# Fitting a minibinder to a bacterial sugar phosphate isomerase/epimerase

This site on a bacterial sugar phosphate isomerase/epimerase posed a mixed chemical problem. A strand offered backbone hydrogen bonds, aromatic and aliphatic side chains lay beside it, and charges of both signs bordered them. A binder had to cover nonpolar surface while leaving polar groups with partners or access to water.

Target sequence: MKLAFTTLGCPEWNLDTIISKAVEFDYDGVDFRGYLGEMEIYKLPEFSSDIETTKRKFNEADLEIPCFSSSIRLFTTSNKELESFKEELRQYGRLCQEFNTPFIRVFGGGIGEISRAEAIDFVKNNHERKLLTS

Starting minibinder, 76 residues: QPPIPEDSLKEADRKIHEVVAETVAAGEKLPPKLVLEASNGNKVVVEIRVLDEDDDDDDENRWVILTFYSLESYLN

The two are predicted to dock like this:
Amino acid sequence: MKLAFTTLGCPEWNLDTIISKAVEFDYDGVDFRGYLGEMEIYKLPEFSSDIETTKRKFNEADLEIPCFSSSIRLFTTSNKELESFKEELRQYGRLCQEFNTPFIRVFGGGIGEISRAEAIDFVKNNHERKLLTS
Amino acid sequence: QPPIPEDSLKEADRKIHEVVAETVAAGEKLPPKLVLEASNGNKVVVEIRVLDEDDDDDDENRWVILTFYSLESYLN
Repeated sequence: MKLAFTTLGCPEWNLDTIISKAVEFDYDGVDFRGYLGEMEIYKLPEFSSDIETTKRKFNEADLEIPCFSSSIRLFTTSNKELESFKEELRQYGRLCQEFNTPFIRVFGGGIGEISRAEAIDFVKNNHERKLLTS
Repeated sequence: QPPIPEDSLKEADRKIHEVVAETVAAGEKLPPKLVLEASNGNKVVVEIRVLDEDDDDDDENRWVILTFYSLESYLN
């Protein structure tokens, strides 16, 4: 089994601190559940303009990202909210491709995970029920 | 929410690594949550999520995701 921690408990840690602590505490990976107070981490430079540097740092530290934790709620009746969640899924889907991340955490009547492939399928097909139920 | 004091986090990390190793060696399922007490009396809640738990193909590569909360943050 491989161990990862979420960034929820350390919201003030920058990327270098997160990586150094993961190595110090003998973790195999990091689940990004927000970063520096931003829940939409793909807006921040470390996960956009500077993403190649972030990938290199993780690779050099022998760390993986097993999951990105989103704010997405799957079973909404609002079309505006649904389109917002689809866009968030597209953004996290791109991050999953960059880091070979197998899962995105979502909320759908309960807390659950979906695979990168399931997230892509949801965005393309608009099939709300195809995502994880808990 | 407020940062967990680093010494309490380090103690909780060490304890949870031991619990995970022992539970897996016993062939038992990991609990979804534990409350751990640091030596100074601080309590840390550890939420434990096992990704893809129903996939029997590859237990060695299965991920366990740990989320740490102070007890106060967890209850609010």

All structures and binding outcomes here came from prediction, and none was measured.

In the starting complex, the binder's third strand paired with the target backbone at Lys2, Ala4 and Thr6. Its first helix lay across target Trp13, Phe25, Tyr27, Leu3 and Met1, while its second strand and the following loop reached target Phe103, Arg105 and Glu113. Every mutation was made in the binder, and each variant was compared with the baseline, the best design up to that point.

## The pairing strand and its surroundings

Per the model, isoleucine in place of Leu66 probably left recognition of the target intact. This third-strand residue lost contact with target Tyr27 but kept its backbone hydrogen bonds to Ala4 and Thr6, as suits a side chain common in strands. The baseline stayed unchanged.

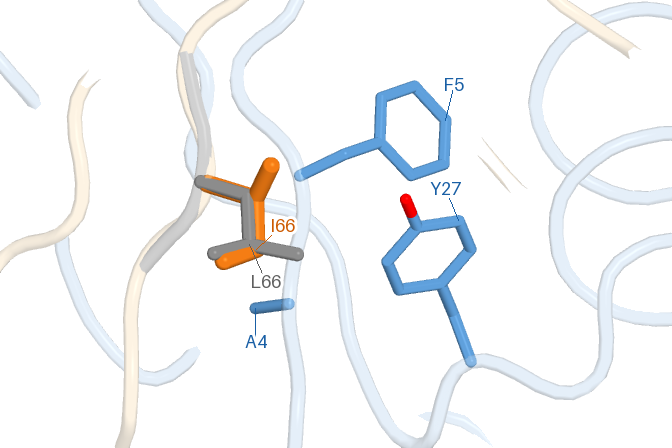
Isoleucine (orange) in place of binder Leu66 (gray), with target Ala4, Phe5 and Tyr27 in blue. Only one of the repeated predictions is pictured each time, with dashes for its possible hydrogen bonds; the text counts only contacts that most of the models share.

Tryptophan in place of Asp59, in the loop before that strand, seemed inconsequential for predicted binding. The large ring rested on target Met1, which aspartate had only grazed, but binder Leu51 lost contact with target Phe103. The mutation was not kept.

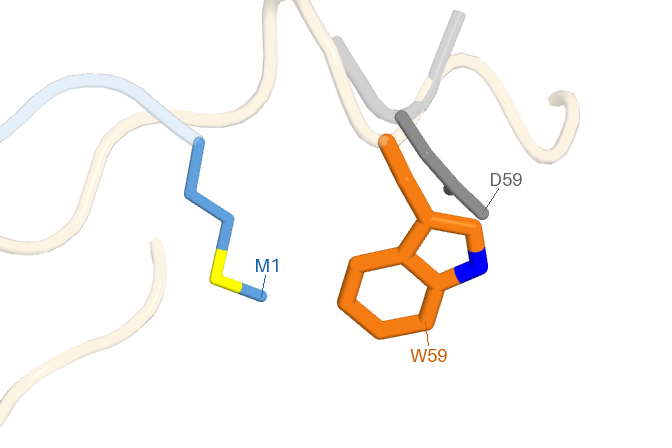
Tryptophan in place of binder Asp59, with target Met1.

With histidine in place of Gln1 and isoleucine in place of Arg49, the binder was predicted to bind much like the baseline. Its N-terminus lost a faint contact with target Pro11, and its second strand gave up a salt bridge to target Glu113. Removing arginine also ended a close approach to the positive target Arg105, which may have compensated. Neither mutation was retained.

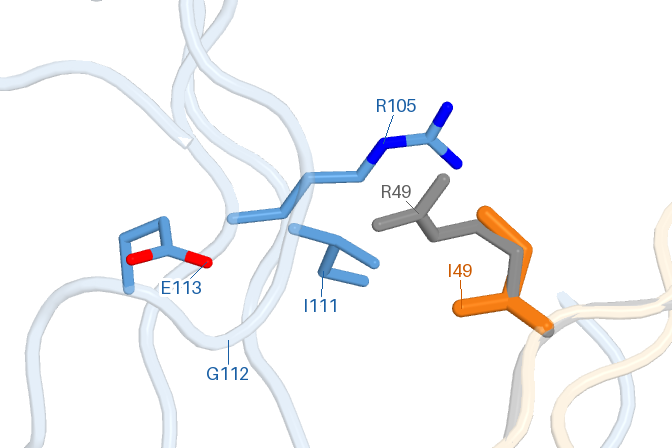
Isoleucine in place of binder Arg49, with target Arg105, Ile111 and Glu113.

The variant with aspartate in place of Asn61 behaved in the model as an equivalent binder and was set aside. Both loop residues merely brushed target Lys2, so the added negative charge found no steady partner in that lysine.

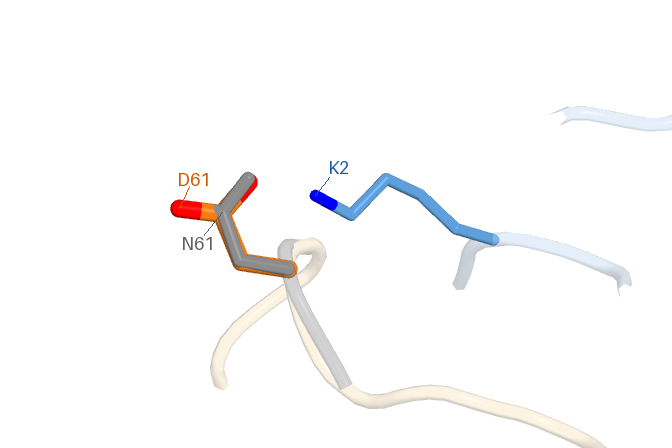
Aspartate in place of binder Asn61, with target Lys2.

With proline in place of Glu60, the target was expected to be held about equally tightly. This loop position bonded to target Met1 through its backbone, and the hydrogen bond survived proline's restrictive ring, suggesting that the side chain mattered little. Glutamate stayed.

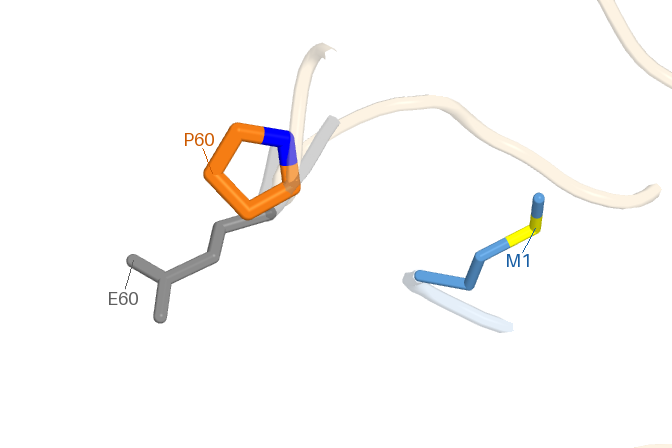
Proline in place of binder Glu60, with target Met1.

## The face of the first helix

Glutamine in place of Glu6 left computed affinity steady. Glutamate had formed a salt bridge with target Lys21 while sitting near the like charge of target Glu24. The neutral amide, only skimming target Trp13 and Lys21, gave up attraction and repulsion together, perhaps an even trade. It was not adopted.

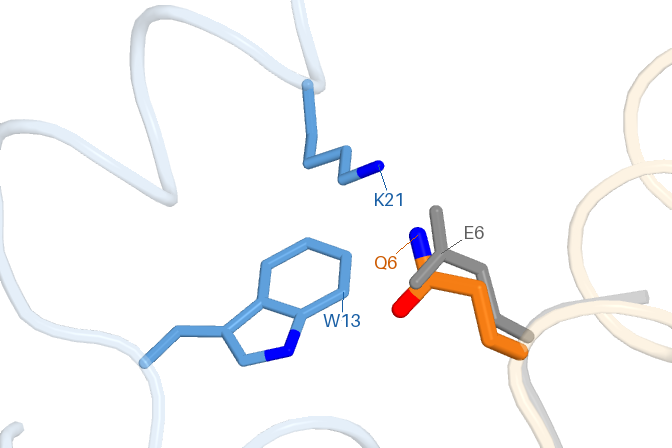
Glutamine in place of binder Glu6, with target Trp13 and Lys21.

According to the model, phenylalanine in place of Lys10 probably preserved recognition. The ring lay against target Phe25, as lysine had, but could not form the salt bridge to target Glu24. That bridge thus appeared dispensable, although lysine remained in the baseline.

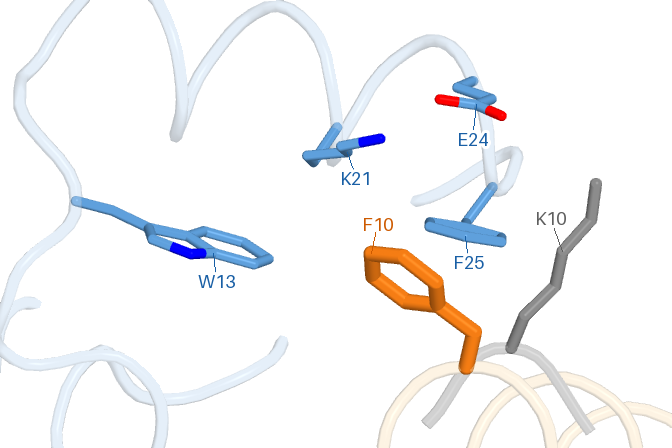
Phenylalanine in place of binder Lys10, with target Lys21, Glu24 and Phe25.

Isoleucine in place of Val20 appeared to make no difference to predicted binding. Both side chains touched target Leu3, and the extra carbon reached nothing new. The starting design was still the baseline.

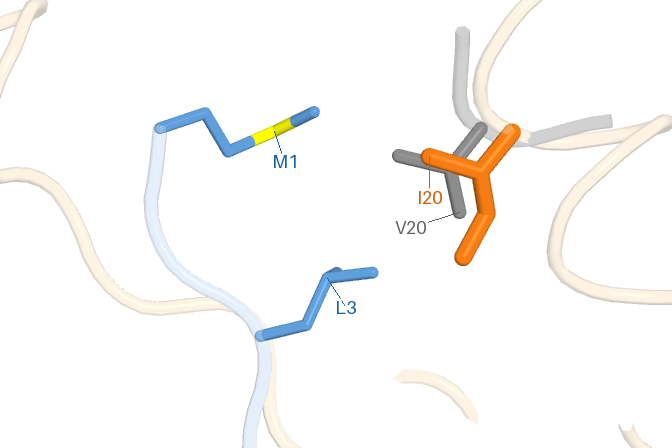
Isoleucine in place of binder Val20, with target Met1 and Leu3.

## The loop between the second and third strands

With isoleucine in place of Asp59 and lysine in place of Arg62, the binder was predicted to bind more tightly. Locally, little changed: position 59 still grazed target Met1, and position 62 kept its backbone bond to target Lys2. Elsewhere, binder Val20 gained contact with target Met1, and binder Leu51 with target Pro66 and Cys67. The binder may have settled differently, but neither mutation could be credited alone. Both entered the baseline.

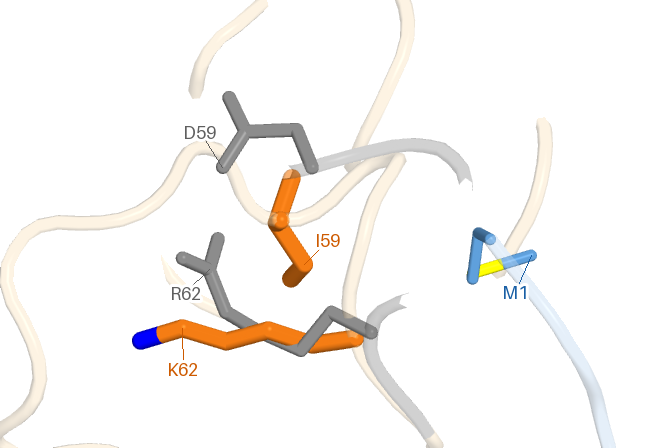
Lysine in place of binder Arg62 and isoleucine in place of Asp59, with target Met1.

The variant with phenylalanine in place of Asp52 and leucine in place of Ile59 was modelled as a compromised binder. Asp52 had rested on target Phe103 and made a backbone hydrogen bond with target Glu113, whereas phenylalanine scarcely reached Phe103 and lacked that bond. Leu59 gained a backbone bond to target Met1, but binder Leu51 left target Pro66 and Cys67. The pair may have unseated the loop, and both were dropped.

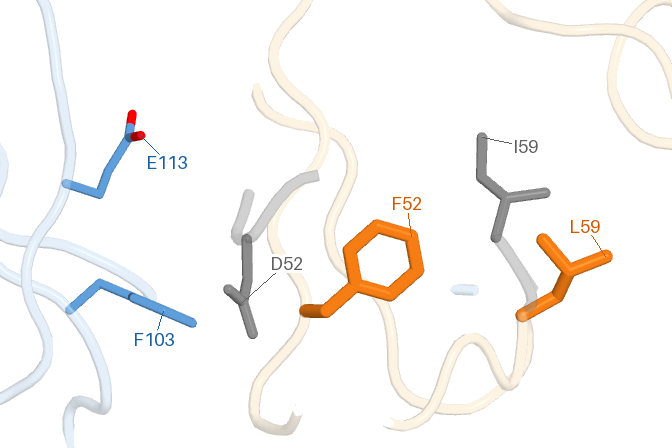
Phenylalanine in place of binder Asp52 and leucine in place of Ile59, with target Phe103 and Glu113.

## The first helix and the second strand

Once serine stood in place of Asp13, the target was expected to be held more tightly. Like aspartate, this helix residue touched target Phe25 and Tyr27 and hydrogen-bonded to the tyrosine. A neutral hydroxyl is easier to withdraw from water than a carboxylate, so it plausibly did the same job at lower cost beside the rings. Binder Ile4 also gained a backbone bond to target Gly9. Serine was carried forward.

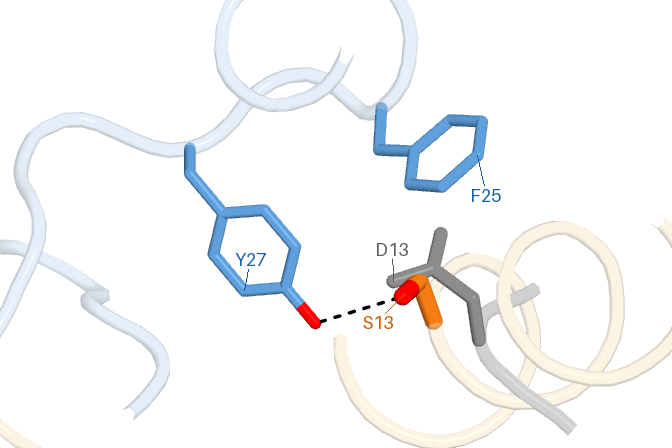
Serine in place of binder Asp13, with target Phe25 and Tyr27.

The binder next received tryptophan in place of Val20 and lysine in place of Val50, and its computed affinity held steady. Tryptophan lay on target Met1 as valine had, while the second-strand lysine lost a marginal contact with target Glu113. Changes elsewhere were mixed: binder Leu9 reached target Phe5, but binder Lys10 lost its bridge to target Glu24. Neither mutation was kept.

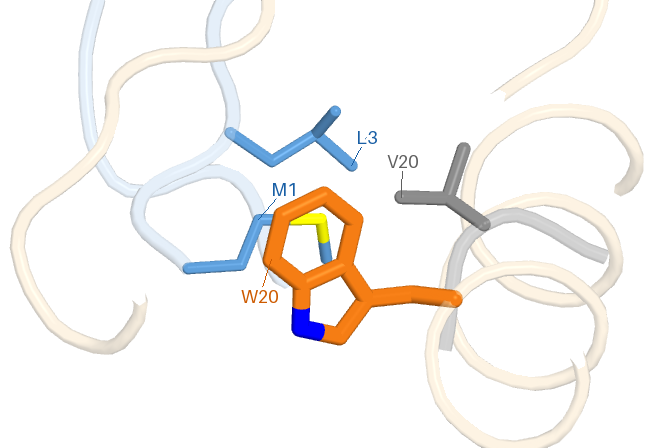
Tryptophan in place of binder Val20, with target Met1 and Leu3.

Per the model, tyrosine in place of Arg49 probably left recognition intact. Tyrosine lay against target Arg105, Ile111 and Glu113, exchanging the salt bridge to Glu113 for a hydrogen bond and removing the like-charge pairing with Arg105. This seemingly comfortable fit brought no clear advantage, and arginine stayed.

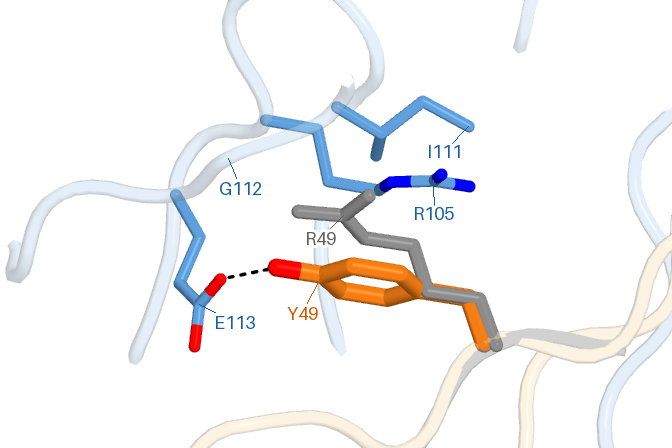
Tyrosine in place of binder Arg49, with target Arg105, Ile111 and Glu113.

## Where strand and helix meet the target

Serine in place of Leu66 seemed immaterial to predicted binding and was not retained. The small polar side chain lost contact with target Tyr27, while the backbone bonds to target Ala4 and Thr6 persisted. As with isoleucine earlier, this suggested that leucine's contact with the ring had contributed little.

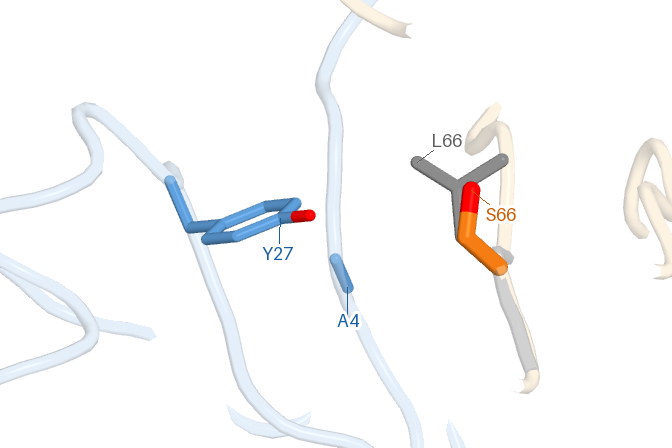
Serine in place of binder Leu66, with target Ala4 and Tyr27.

With phenylalanine in place of Leu66, the binder was predicted to grip the target more tightly. The ring preserved the strand pairing and touched target Leu3 as well as Tyr27, and binder Ile65 gained contact with target Ala4. A broad aromatic face probably filled space that leucine, isoleucine and serine could not, so a position that tolerated trimming still had room to improve. Phenylalanine joined the baseline.

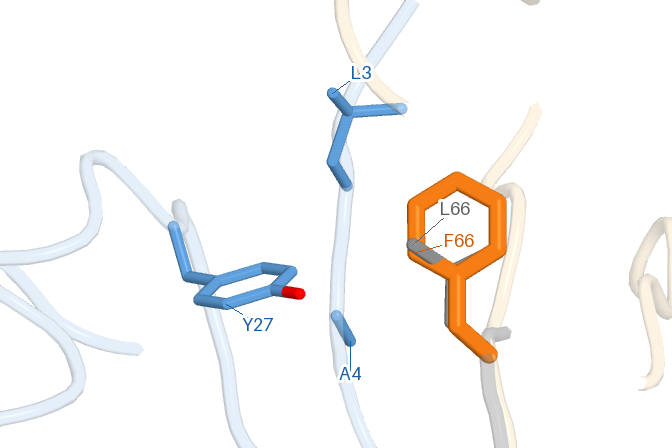
Phenylalanine in place of binder Leu66, with target Leu3, Ala4 and Tyr27.

The variant with isoleucine in place of Leu9 behaved as the baseline's equal in the model. This helix residue stayed on target Trp13 and also reached Phe25, but the added nonpolar contact apparently counted for little. Leucine remained.

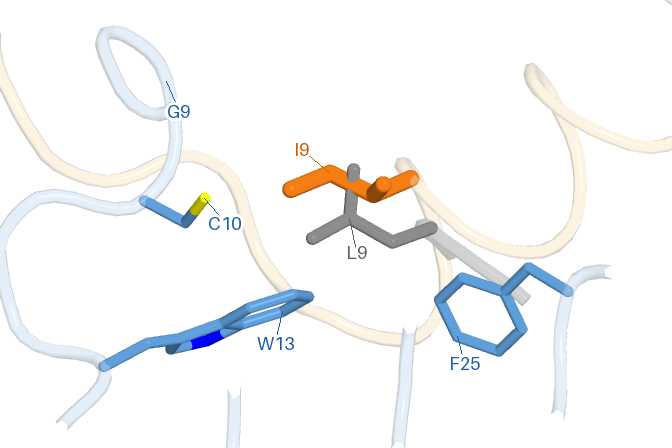
Isoleucine in place of binder Leu9, with target Trp13 and Phe25.

With glutamate in place of Val64, the target was expected to be held more weakly. The strand kept its backbone bonds to target Lys2 and Ala4, but a charged side chain now lay against target Met1 and Leu3, where shedding water was probably costly. Binder Glu60 also lost its backbone bond to target Met1, and binder His17 its contact with target Tyr27. Valine was kept.

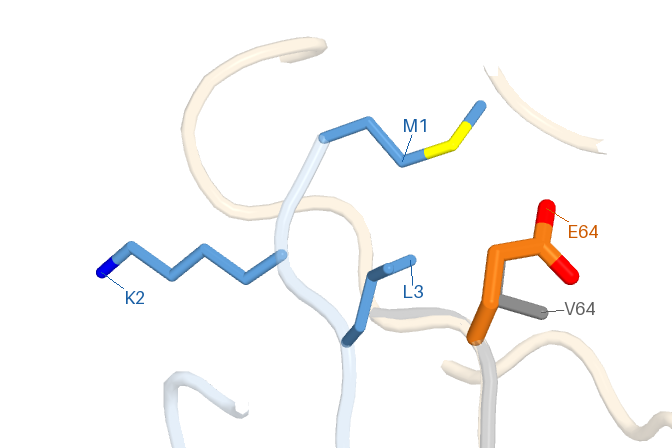
Glutamate in place of binder Val64, with target Met1, Lys2 and Leu3.

When the helix carried leucine in place of His17, computed affinity fell. Histidine had spanned target Leu3, Asp26 and Tyr27, whereas leucine touched only Leu3. A flat, polar ring probably suited this boundary between nonpolar and charged surface better than an aliphatic branch did. Histidine stayed.

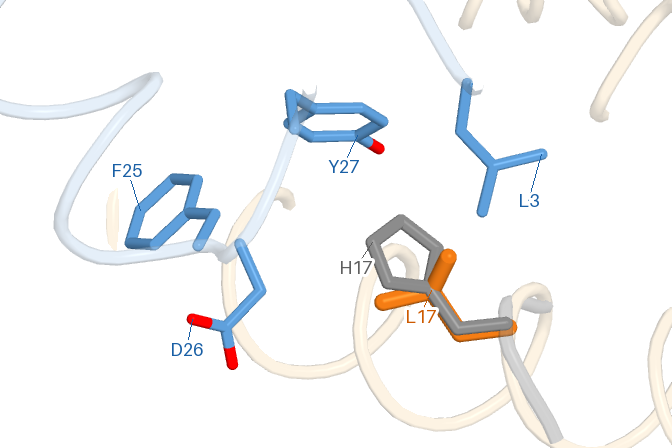
Leucine in place of binder His17, with target Leu3, Asp26 and Tyr27.

The model indicated that arginine in place of Lys10 probably left recognition unchanged. Arginine preserved the salt bridge to target Glu24 and the contact with Phe25, though it also approached the positive target Lys21. This conservative exchange was not adopted.

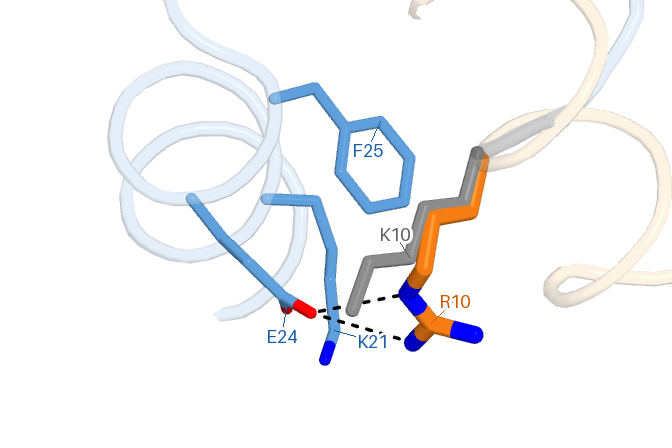
Arginine in place of binder Lys10, with target Lys21, Glu24 and Phe25.

## The interface as a whole

The best design carried serine in place of Asp13, isoleucine in place of Asp59, lysine in place of Arg62 and phenylalanine in place of Leu66. It was predicted to be a far better binder than the starting design, and its interface was modelled with confidence.

Final sequence: QPPIPEDSLKEASRKIHEVVAETVAAGEKLPPKLVLEASNGNKVVVEIRVLDEDDDDDIENKWVIFTFYSLESYLN

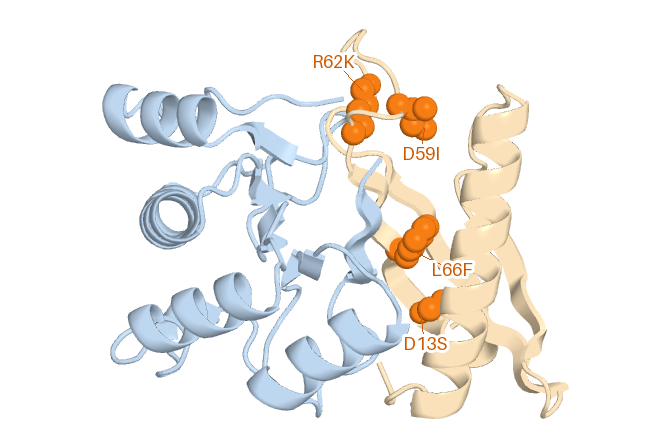
The whole final complex, with the target in pale blue, the binder in pale orange and the side chains that differ from the start as orange spheres.

The predictions favored a binder whose backbone at positions 60, 62, 64 and 66 paired with the target's N-terminal stretch, with nonpolar valine at 64 and aromatic phenylalanine at 66. On the helix, they favored a small, neutral hydrogen-bonding residue at 13 and histidine at 17, both meeting target Tyr27. Isoleucine at 59 and lysine at 62 were favored as a pair. Binder Trp63 and Leu51 made broad contacts but were never mutated, so their requirements remained untested.

Binder positions 6, 10 and 49 could each give up a salt bridge without clear predicted cost, and positions 9 and 20 accepted other hydrophobic residues. The predictions argued against a carboxylate at 64, leucine at 17, and phenylalanine at 52 combined with leucine at 59. Overall, they favored intact strand pairing, with well-fitted, uncharged side chains over target Met1, Leu3 and Tyr27.